Interviewer: The target is a carrier domain-containing protein from Streptomyces, possibly just one domain of it: MAEQLIVDALVRLIVRHFEMDPAQLSADSNLQHLGLDSIALAELLVVVEEETGIEVPLTDQAMPAGPEVTLAAVADYVARFTDESTRAVLHTLAAAPADVDA

The starting binder is a nanobody: DVQLVESGGGLVQPGGSLRLSCAASGFTVGTNTYGWFRQAPGKEREFIGAIYPSNGRTFYAVSVKGRFTISRDNSKNTLYLQMNSLRPEDTAVYYCAAVLSGDDDPAGWEIYWGQGTLVTVSS

The predicted pose of the binder on its target:
Amino acid sequence: MAEQLIVDALVRLIVRHFEMDPAQLSADSNLQHLGLDSIALAELLVVVEEETGIEVPLTDQAMPAGPEVTLAAVADYVARFTDESTRAVLHTLAAAPADVDA
Amino acid sequence: DVQLVESGGGLVQPGGSLRLSCAASGFTVGTNTYGWFRQAPGKEREFIGAIYPSNGRTFYAVSVKGRFTISRDNSKNTLYLQMNSLRPEDTAVYYCAAVLSGDDDPAGWEIYWGQGTLVTVSS
């Protein structure tokens, strides 16, 4: 439940920030196959912090790493640092129409 | 033979500035994503910023935004980190990193690290 909320929010941020086709994105999407390396993951997590206030550690030991990292794994990582107030922001972000952010 | 060599570290007073260099060999600086990380004493190595190849766009961790600037000089195959308004908490070993495709798996990528250069911010 919380994972799907965060997955939906991450998809919105990836579409807007990296200009990707939302049809390519699901919880099972592999970051490497999307062209998102570990440095791009660090950027995505900075964007998450800027948009939601969720302070996610950017250490190479803590961030999901390796060739098999999926969007679900990133969402699980973000979930560890999410609380009630930041979850409310995630609901707003995940519900926003994609065409509104232009 | 991929190699990244950082230089320019040293002792600097609070409020001072320092410019780090990262000389790359075995690949071309302008074709890969590069990042800067740092490891303070007793801490894990943390991301501080990156530069992308396509448009030279940069981005920074919140802790350094506005104080640090990443740039590159493709003619020298060198990446730079300009650090301004330095604070004692910026004391760390600074590493550059590059994301490269693996030789065995062109769809895969690996991150390569330099040896690090020490920056000490102290009176």

Where do they meet?

Designer: The site centres on a target helix bearing Ser38, Ile39, Ala42 and Glu43, with Asp37 just before it and a loop from Leu58 onward alongside. Numbering is sequential along each chain, not an antibody scheme. Every structure and binding effect here is computed from modelled interfaces, not measured. Each round changes the parent, the best binder so far.

Interviewer: Where does phenylalanine in place of Gly35 land relative to the parent?

Designer: Far below it in predicted binding. This CDR1 glycine only grazes the target's Ile39, and the variant has no reliable pose. There is probably no room for a ring.

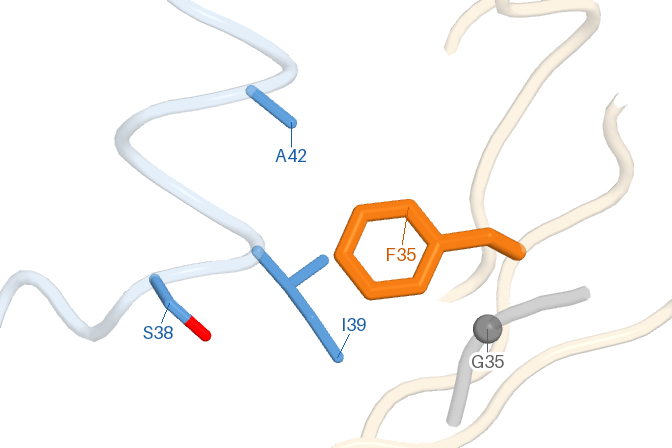
Phenylalanine (orange) in place of Gly35 (gray), with the target's Ser38, Ile39 and Ala42 (blue). These views use one predicted model apiece and draw its polar contacts as dashes; the text counts only contacts that most of the models share.

Interviewer: Tell me plainly whether lysine in place of Phe59 helps or harms.

Designer: It harms predicted binding greatly. The CDR2 phenylalanine rests against the target's Ile39 and Glu43, while the lysine variant cannot be placed with confidence. A flexible, charged chain apparently cannot replace that flat surface, even near a glutamate.

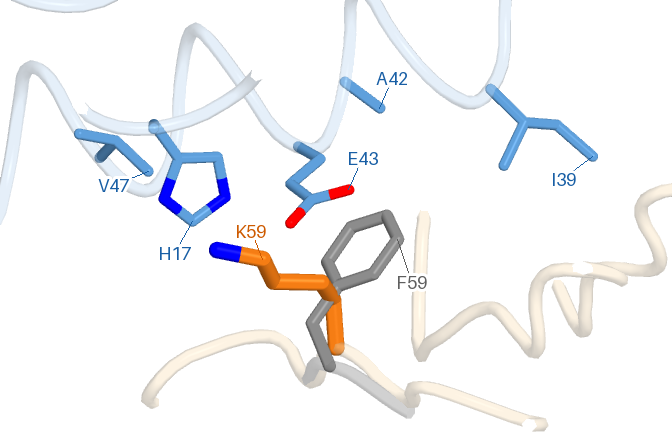
Lysine in place of Phe59, overlaid on the parent's pose, near the target's His17, Ile39, Ala42 and Glu43.

Interviewer: Does the nanobody bind better with threonine in place of Val99?

Designer: Yes, far better, by prediction. Threonine keeps this CDR3 valine's branched shape and its packing against the target's Asp37 and Ile39, and adds a hydrogen bond to Asp37. That plausibly explains the gain, although the binder's Arg45 loses its bonds to the target's Asp60. This becomes the parent.

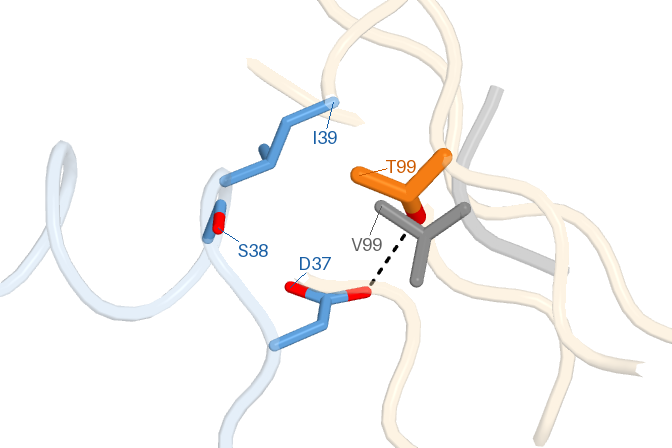
Threonine in place of Val99, beside the target's Asp37, Ser38 and Ile39.

Interviewer: With phenylalanine in place of Ala50, does it bind more or less avidly?

Designer: Much less avidly, the model suggests. The CDR2 ring presses on the target's Ile39, which alanine only brushes, but the binder's Phe47 loses that contact and its Thr33 loses a hydrogen bond to the target's Asp37. The bulk seems to displace neighbours.

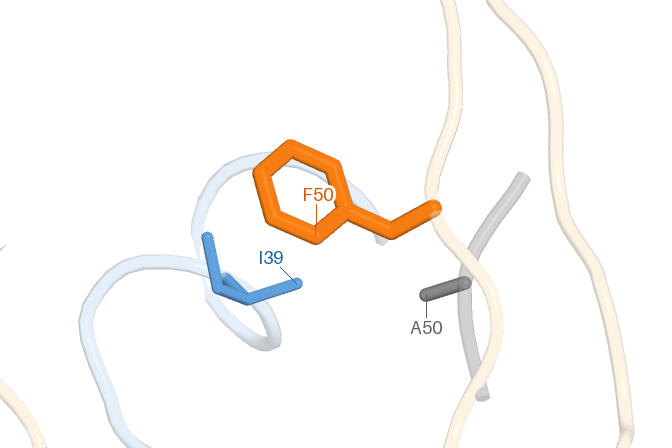
Phenylalanine in place of Ala50, beside the target's Ile39.

Interviewer: Take serine in place of Thr33, valine in place of Thr99 and serine in place of Ala107. Where does that land?

Designer: Below the parent, as computed. Both threonines' hydrogen bonds to the target's Asp37 disappear, binder position 107 loosens from the target's Gln32, and the pose shifts. The lost bonds are a plausible cause, but the changes come together.

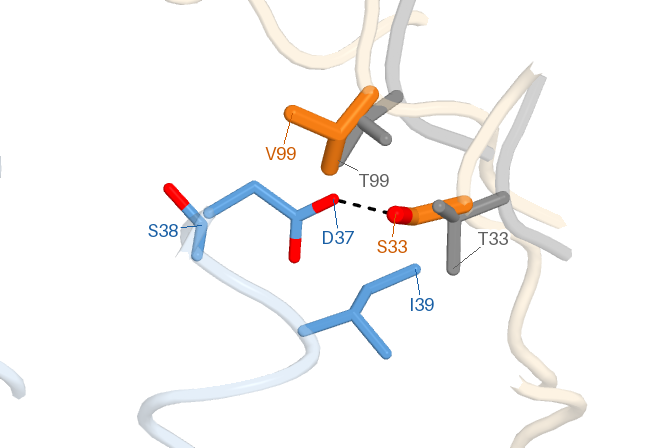
Valine in place of Thr99 and serine in place of Thr33, with the target's Asp37, Ser38 and Ile39.

Interviewer: Does serine in place of Ala107 help or harm by itself?

Designer: Neither, really, in the prediction. Packing against the target's Gln32 gives way to glancing contact with its Gln32 and Pro67. The previous loss therefore probably comes from replacing one or both threonines.

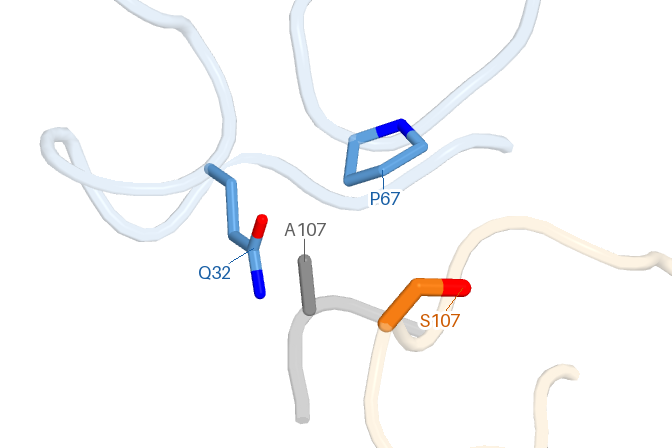
Serine in place of Ala107, with the parent overlaid on the new pose, near the target's Gln32 and Pro67.

Interviewer: Is binding better with alanine in place of Pro53, serine in place of Ala107 and tyrosine in place of Ile111?

Designer: Yes, it is predicted to be better, and all three carry forward. In CDR3, isoleucine simply leans on the target's Ser38, whereas tyrosine also hydrogen-bonds to it and reaches neighbouring Ile39. Binder position 53 makes no steady contact and Ser107 alone is neutral, so tyrosine is a plausible contributor, though this round does not isolate it.

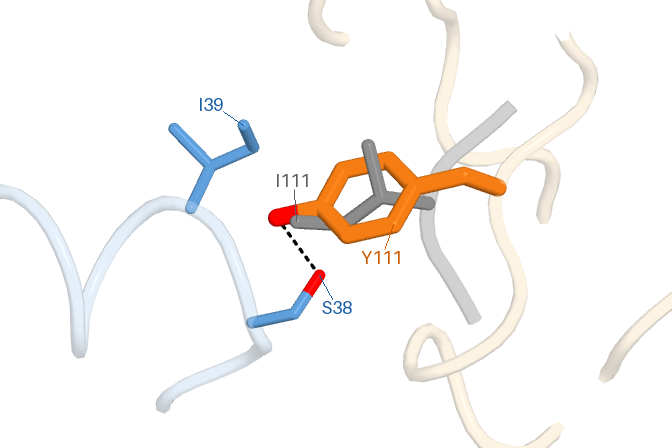
Tyrosine in place of Ile111, beside the target's Ser38 and Ile39.

Interviewer: Does it bind more or less avidly with proline in place of Tyr111?

Designer: Apparently neither; modelled binding looks unchanged. Proline gives up the target's Ser38 but still meets its Ile39. The binder's Thr33 and Phe47 regain contacts, which may compensate. The parent keeps tyrosine.

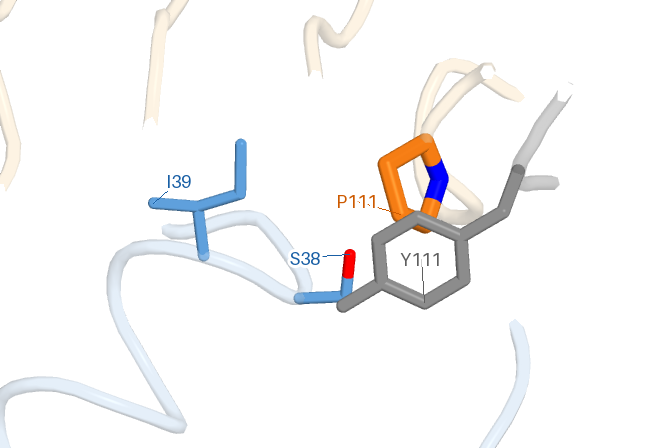
Proline in place of Tyr111, beside the target's Ser38 and Ile39.

Interviewer: Where does a variant land with serine in place of Thr33, valine in place of Thr99 and aspartate in place of Pro106?

Designer: Above the parent in predicted binding, so it takes over. In this parent neither threonine bonds to the target's Asp37, so replacing them may cost less than before. Valine settles against the target's Ile39 and aspartate skims its Pro67, while the binder's Trp109 and Trp113 gain packing on the target's Pro67 and Asp60, respectively. No single change can take the credit.

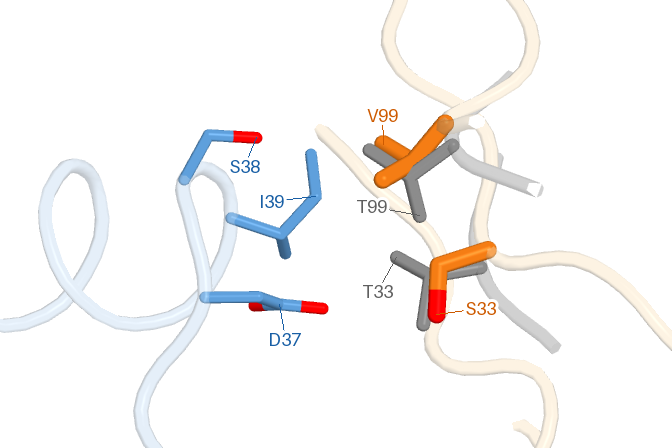
Valine in place of Thr99 and serine in place of Thr33, near the target's Asp37, Ser38 and Ile39.

Interviewer: Consider leucine in place of Tyr52, glycine in place of Arg57 and methionine in place of Ser107. Help or harm?

Designer: Harm, the model says. The target's Glu43 loses both a hydrogen bond from the tyrosine and a salt bridge from the arginine, while methionine, like serine, hardly reaches the target's Gln32. Stripping that glutamate of its CDR2 partners is the likely cost.

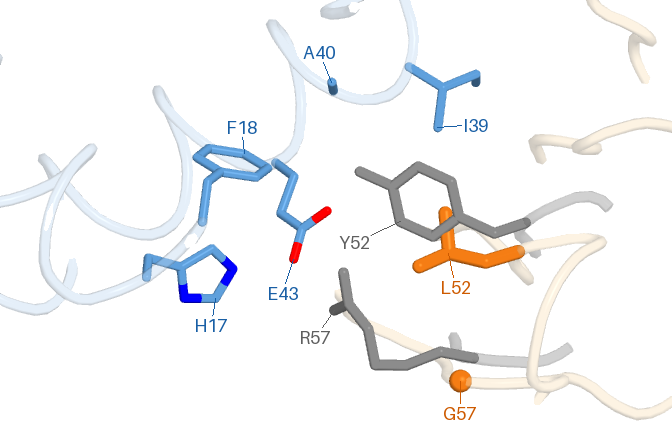
Leucine in place of Tyr52 and glycine in place of Arg57, near target residues including Ile39 and Glu43.

Interviewer: Does it bind better with asparagine in place of Ser33, methionine in place of Gly108 and isoleucine in place of Tyr111?

Designer: No, far worse, as predicted. Asparagine bonds to the target's Asp37, and methionine adds packing while keeping the backbone bonds to the target's Ser38. But tyrosine's hydrogen bond and Ile39 contact go, and the binder's Glu44 releases the target's Thr59 and Gln61. New contacts need not repay lost ones.

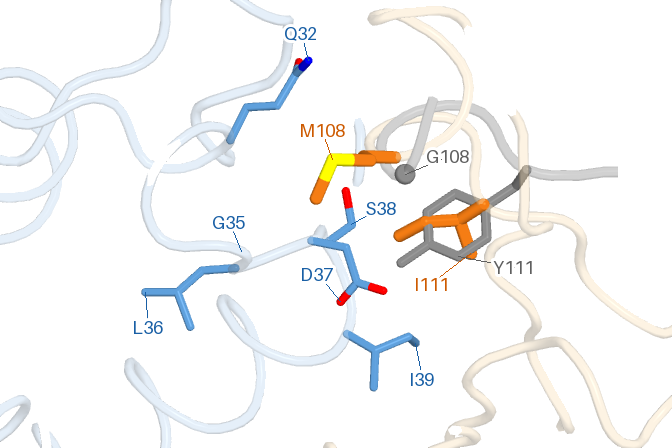
Methionine in place of Gly108 and isoleucine in place of Tyr111, with the target's Gln32 and Gly35 through Ile39.

Interviewer: Is binding more or less avid with isoleucine in place of Asp106?

Designer: Neither, by the computation. Only a faint contact with the target's Pro67 is lost, suggesting that aspartate itself is dispensable.

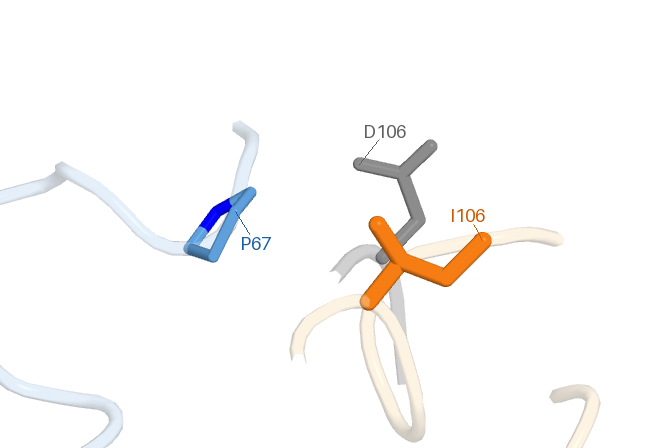
Isoleucine in place of Asp106, near the target's Pro67.

Interviewer: Where do tryptophan in place of Asp106, methionine in place of Trp109 and threonine in place of Tyr111 leave the binder?

Designer: Below the parent, in the prediction. The binder's Trp109 spans the target's Leu31, Asp37, Ser38, Leu41 and Ala65 through Pro67; methionine retains only Asp37. Threonine and the new tryptophan scarcely meet the target. Losing the two engaged rings probably matters most.

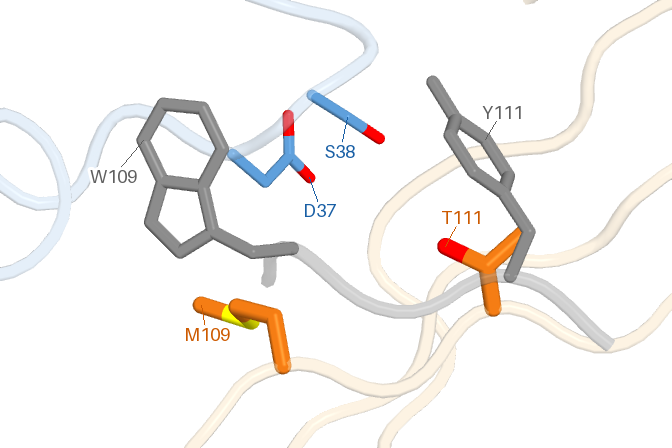
Methionine in place of Trp109 and threonine in place of Tyr111, with the parent overlaid on the new pose, near the target's Asp37 and Ser38.

Interviewer: Plainly, does isoleucine in place of Tyr111 help or harm on its own?

Designer: It harms predicted binding severely. Isoleucine holds neither Ser38 nor Ile39 of the target, the binder's Gly108 loses a backbone bond, and its Trp109 slips off the target's Leu31 and Leu41. Since proline is tolerated in an earlier parent, keeping CDR3 seated against Ile39 may matter more than tyrosine's hydrogen bond.

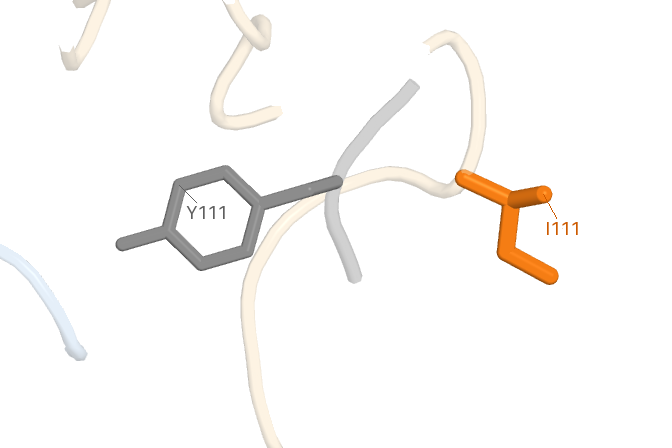
Isoleucine in place of Tyr111, with the parent overlaid on the new pose and no target residue close enough to draw.

Interviewer: Is binding better with phenylalanine in place of Trp109?

Designer: No, it is expected to be worse. The smaller ring lies against the target's Gln32, Leu36 and Asp37, abandoning Leu31, Ser38, Leu41 and the loop around Gly66. Tryptophan's breadth seems necessary to bridge them.

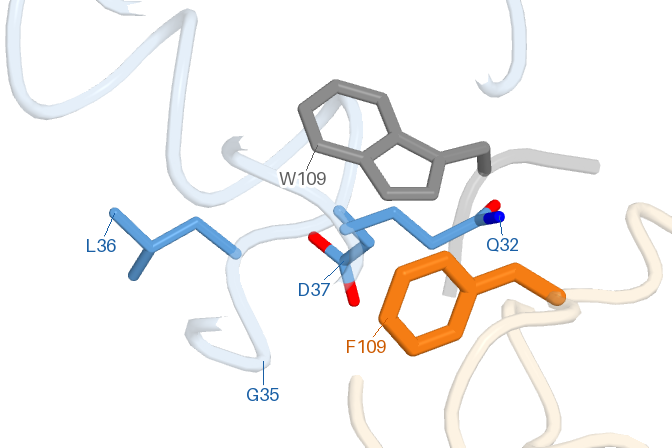
Phenylalanine in place of Trp109, with the parent overlaid on the new pose, near the target's Gln32, Leu36 and Asp37.

Interviewer: With leucine in place of Ser33, asparagine in place of Arg57 and tyrosine in place of Asp105, does it bind more or less avidly?

Designer: Far less avidly, as modelled. Leucine and tyrosine add contacts with the target's Ile39, Gln32 and Asp37, but the salt bridge to its Glu43 vanishes, and the binder's Phe59 leaves the target's Val46. Both losses also accompany the earlier removal of Arg57, which implicates that arginine without proving its role.

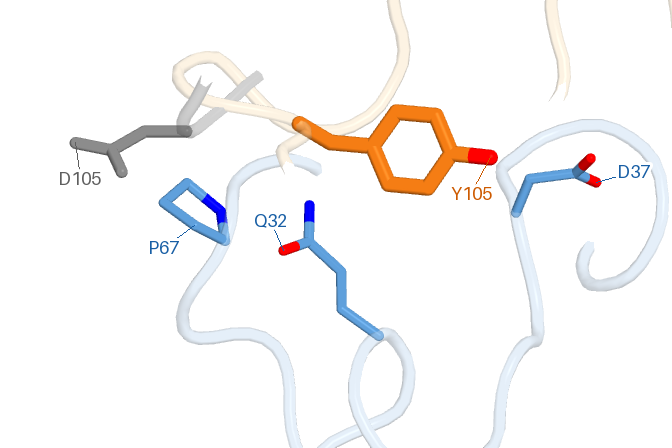
Tyrosine in place of Asp105, with the target's Gln32, Asp37 and Pro67.

Interviewer: Where does it land with threonine in place of Ser33, methionine in place of Tyr34 and glutamate in place of Tyr111?

Designer: Far below the parent, by prediction. Threonine packs against the target's Ile39, which binder position 34 only grazes either way. Glutamate still hydrogen-bonds to the target's Ser38 but supplies no packing, and the binder's Phe59 and Gly108 lose contacts. That hydrogen bond alone appears insufficient, though the changes are not separated.

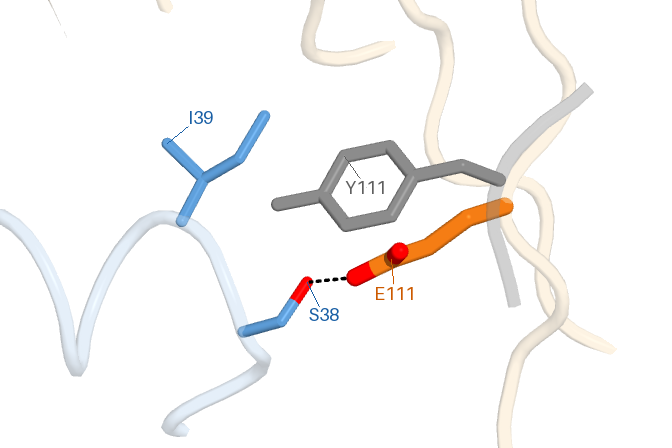
Glutamate in place of Tyr111, beside the target's Ser38 and Ile39.

Interviewer: Does isoleucine in place of Asp105 help or harm?

Designer: Neither, really, as computed. Light contact with the target's Gln32 and Pro67 becomes a backbone hydrogen bond to Gln32, with no evident benefit.

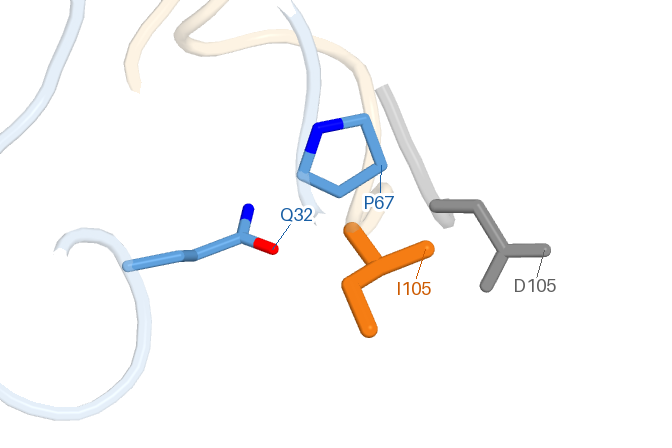
Isoleucine in place of Asp105, near the target's Gln32 and Pro67.

Interviewer: Does it bind better with alanine in place of Gly35?

Designer: No, predicted binding is about the same, so the parent stays. Both residues just brush the target's Ile39. A methyl group apparently fits where a ring does not.

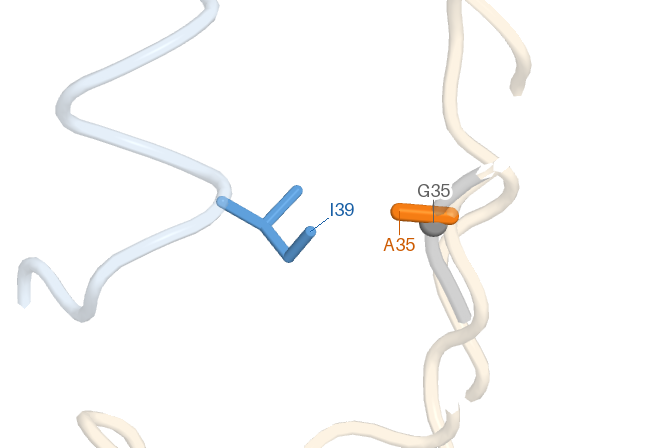
Alanine in place of Gly35, beside the target's Ile39.

Interviewer: Which design is best overall?

Designer: The one from round nine, predicted to bind far better than the start: DVQLVESGGGLVQPGGSLRLSCAASGFTVGTNSYGWFRQAPGKEREFIGAIYASNGRTFYAVSVKGRFTISRDNSKNTLYLQMNSLRPEDTAVYYCAAVLSGDDDDSGWEYYWGQGTLVTVSS

It carries serine in place of Thr33, alanine in place of Pro53, aspartate in place of Pro106, serine in place of Ala107 and tyrosine in place of Ile111.

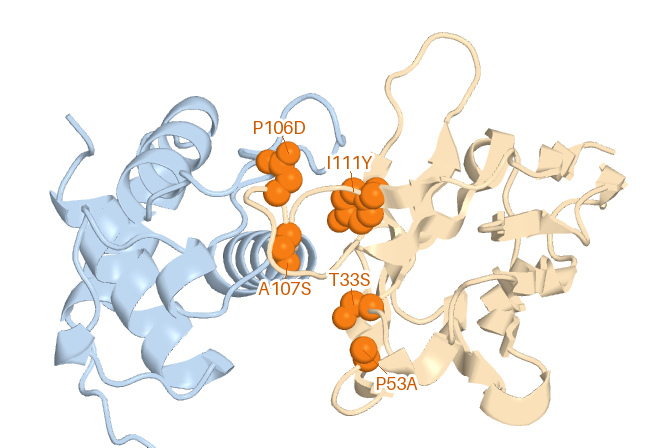
The final complex, with the target pale blue, the binder pale orange and side chains that differ from the start as orange spheres.

Interviewer: What does this target want from a binder?

Designer: The predictions favor nonpolar packing around the target's Ile39, ringed by polar bonds. On the binder, that means an aromatic Phe59, a broad Trp109, and a residue at 111 that reaches Ile39, as tyrosine does. Position 99 suits valine or threonine, depending on its neighbours. The binder's Tyr52 and Arg57 pair with the target's Glu43, its Gly108 backbone holds the target's Ser38, and its framework Glu44, Arg45 and Phe47 grip the target loop from Leu58 to Gln61.

Binder positions 105 to 107 look tolerant. The predictions disfavor bulky rings at 35 or 50, lysine at 59, smaller side chains at 109, isoleucine at 111, and combinations that remove Arg57 or put threonine or glutamate at 111.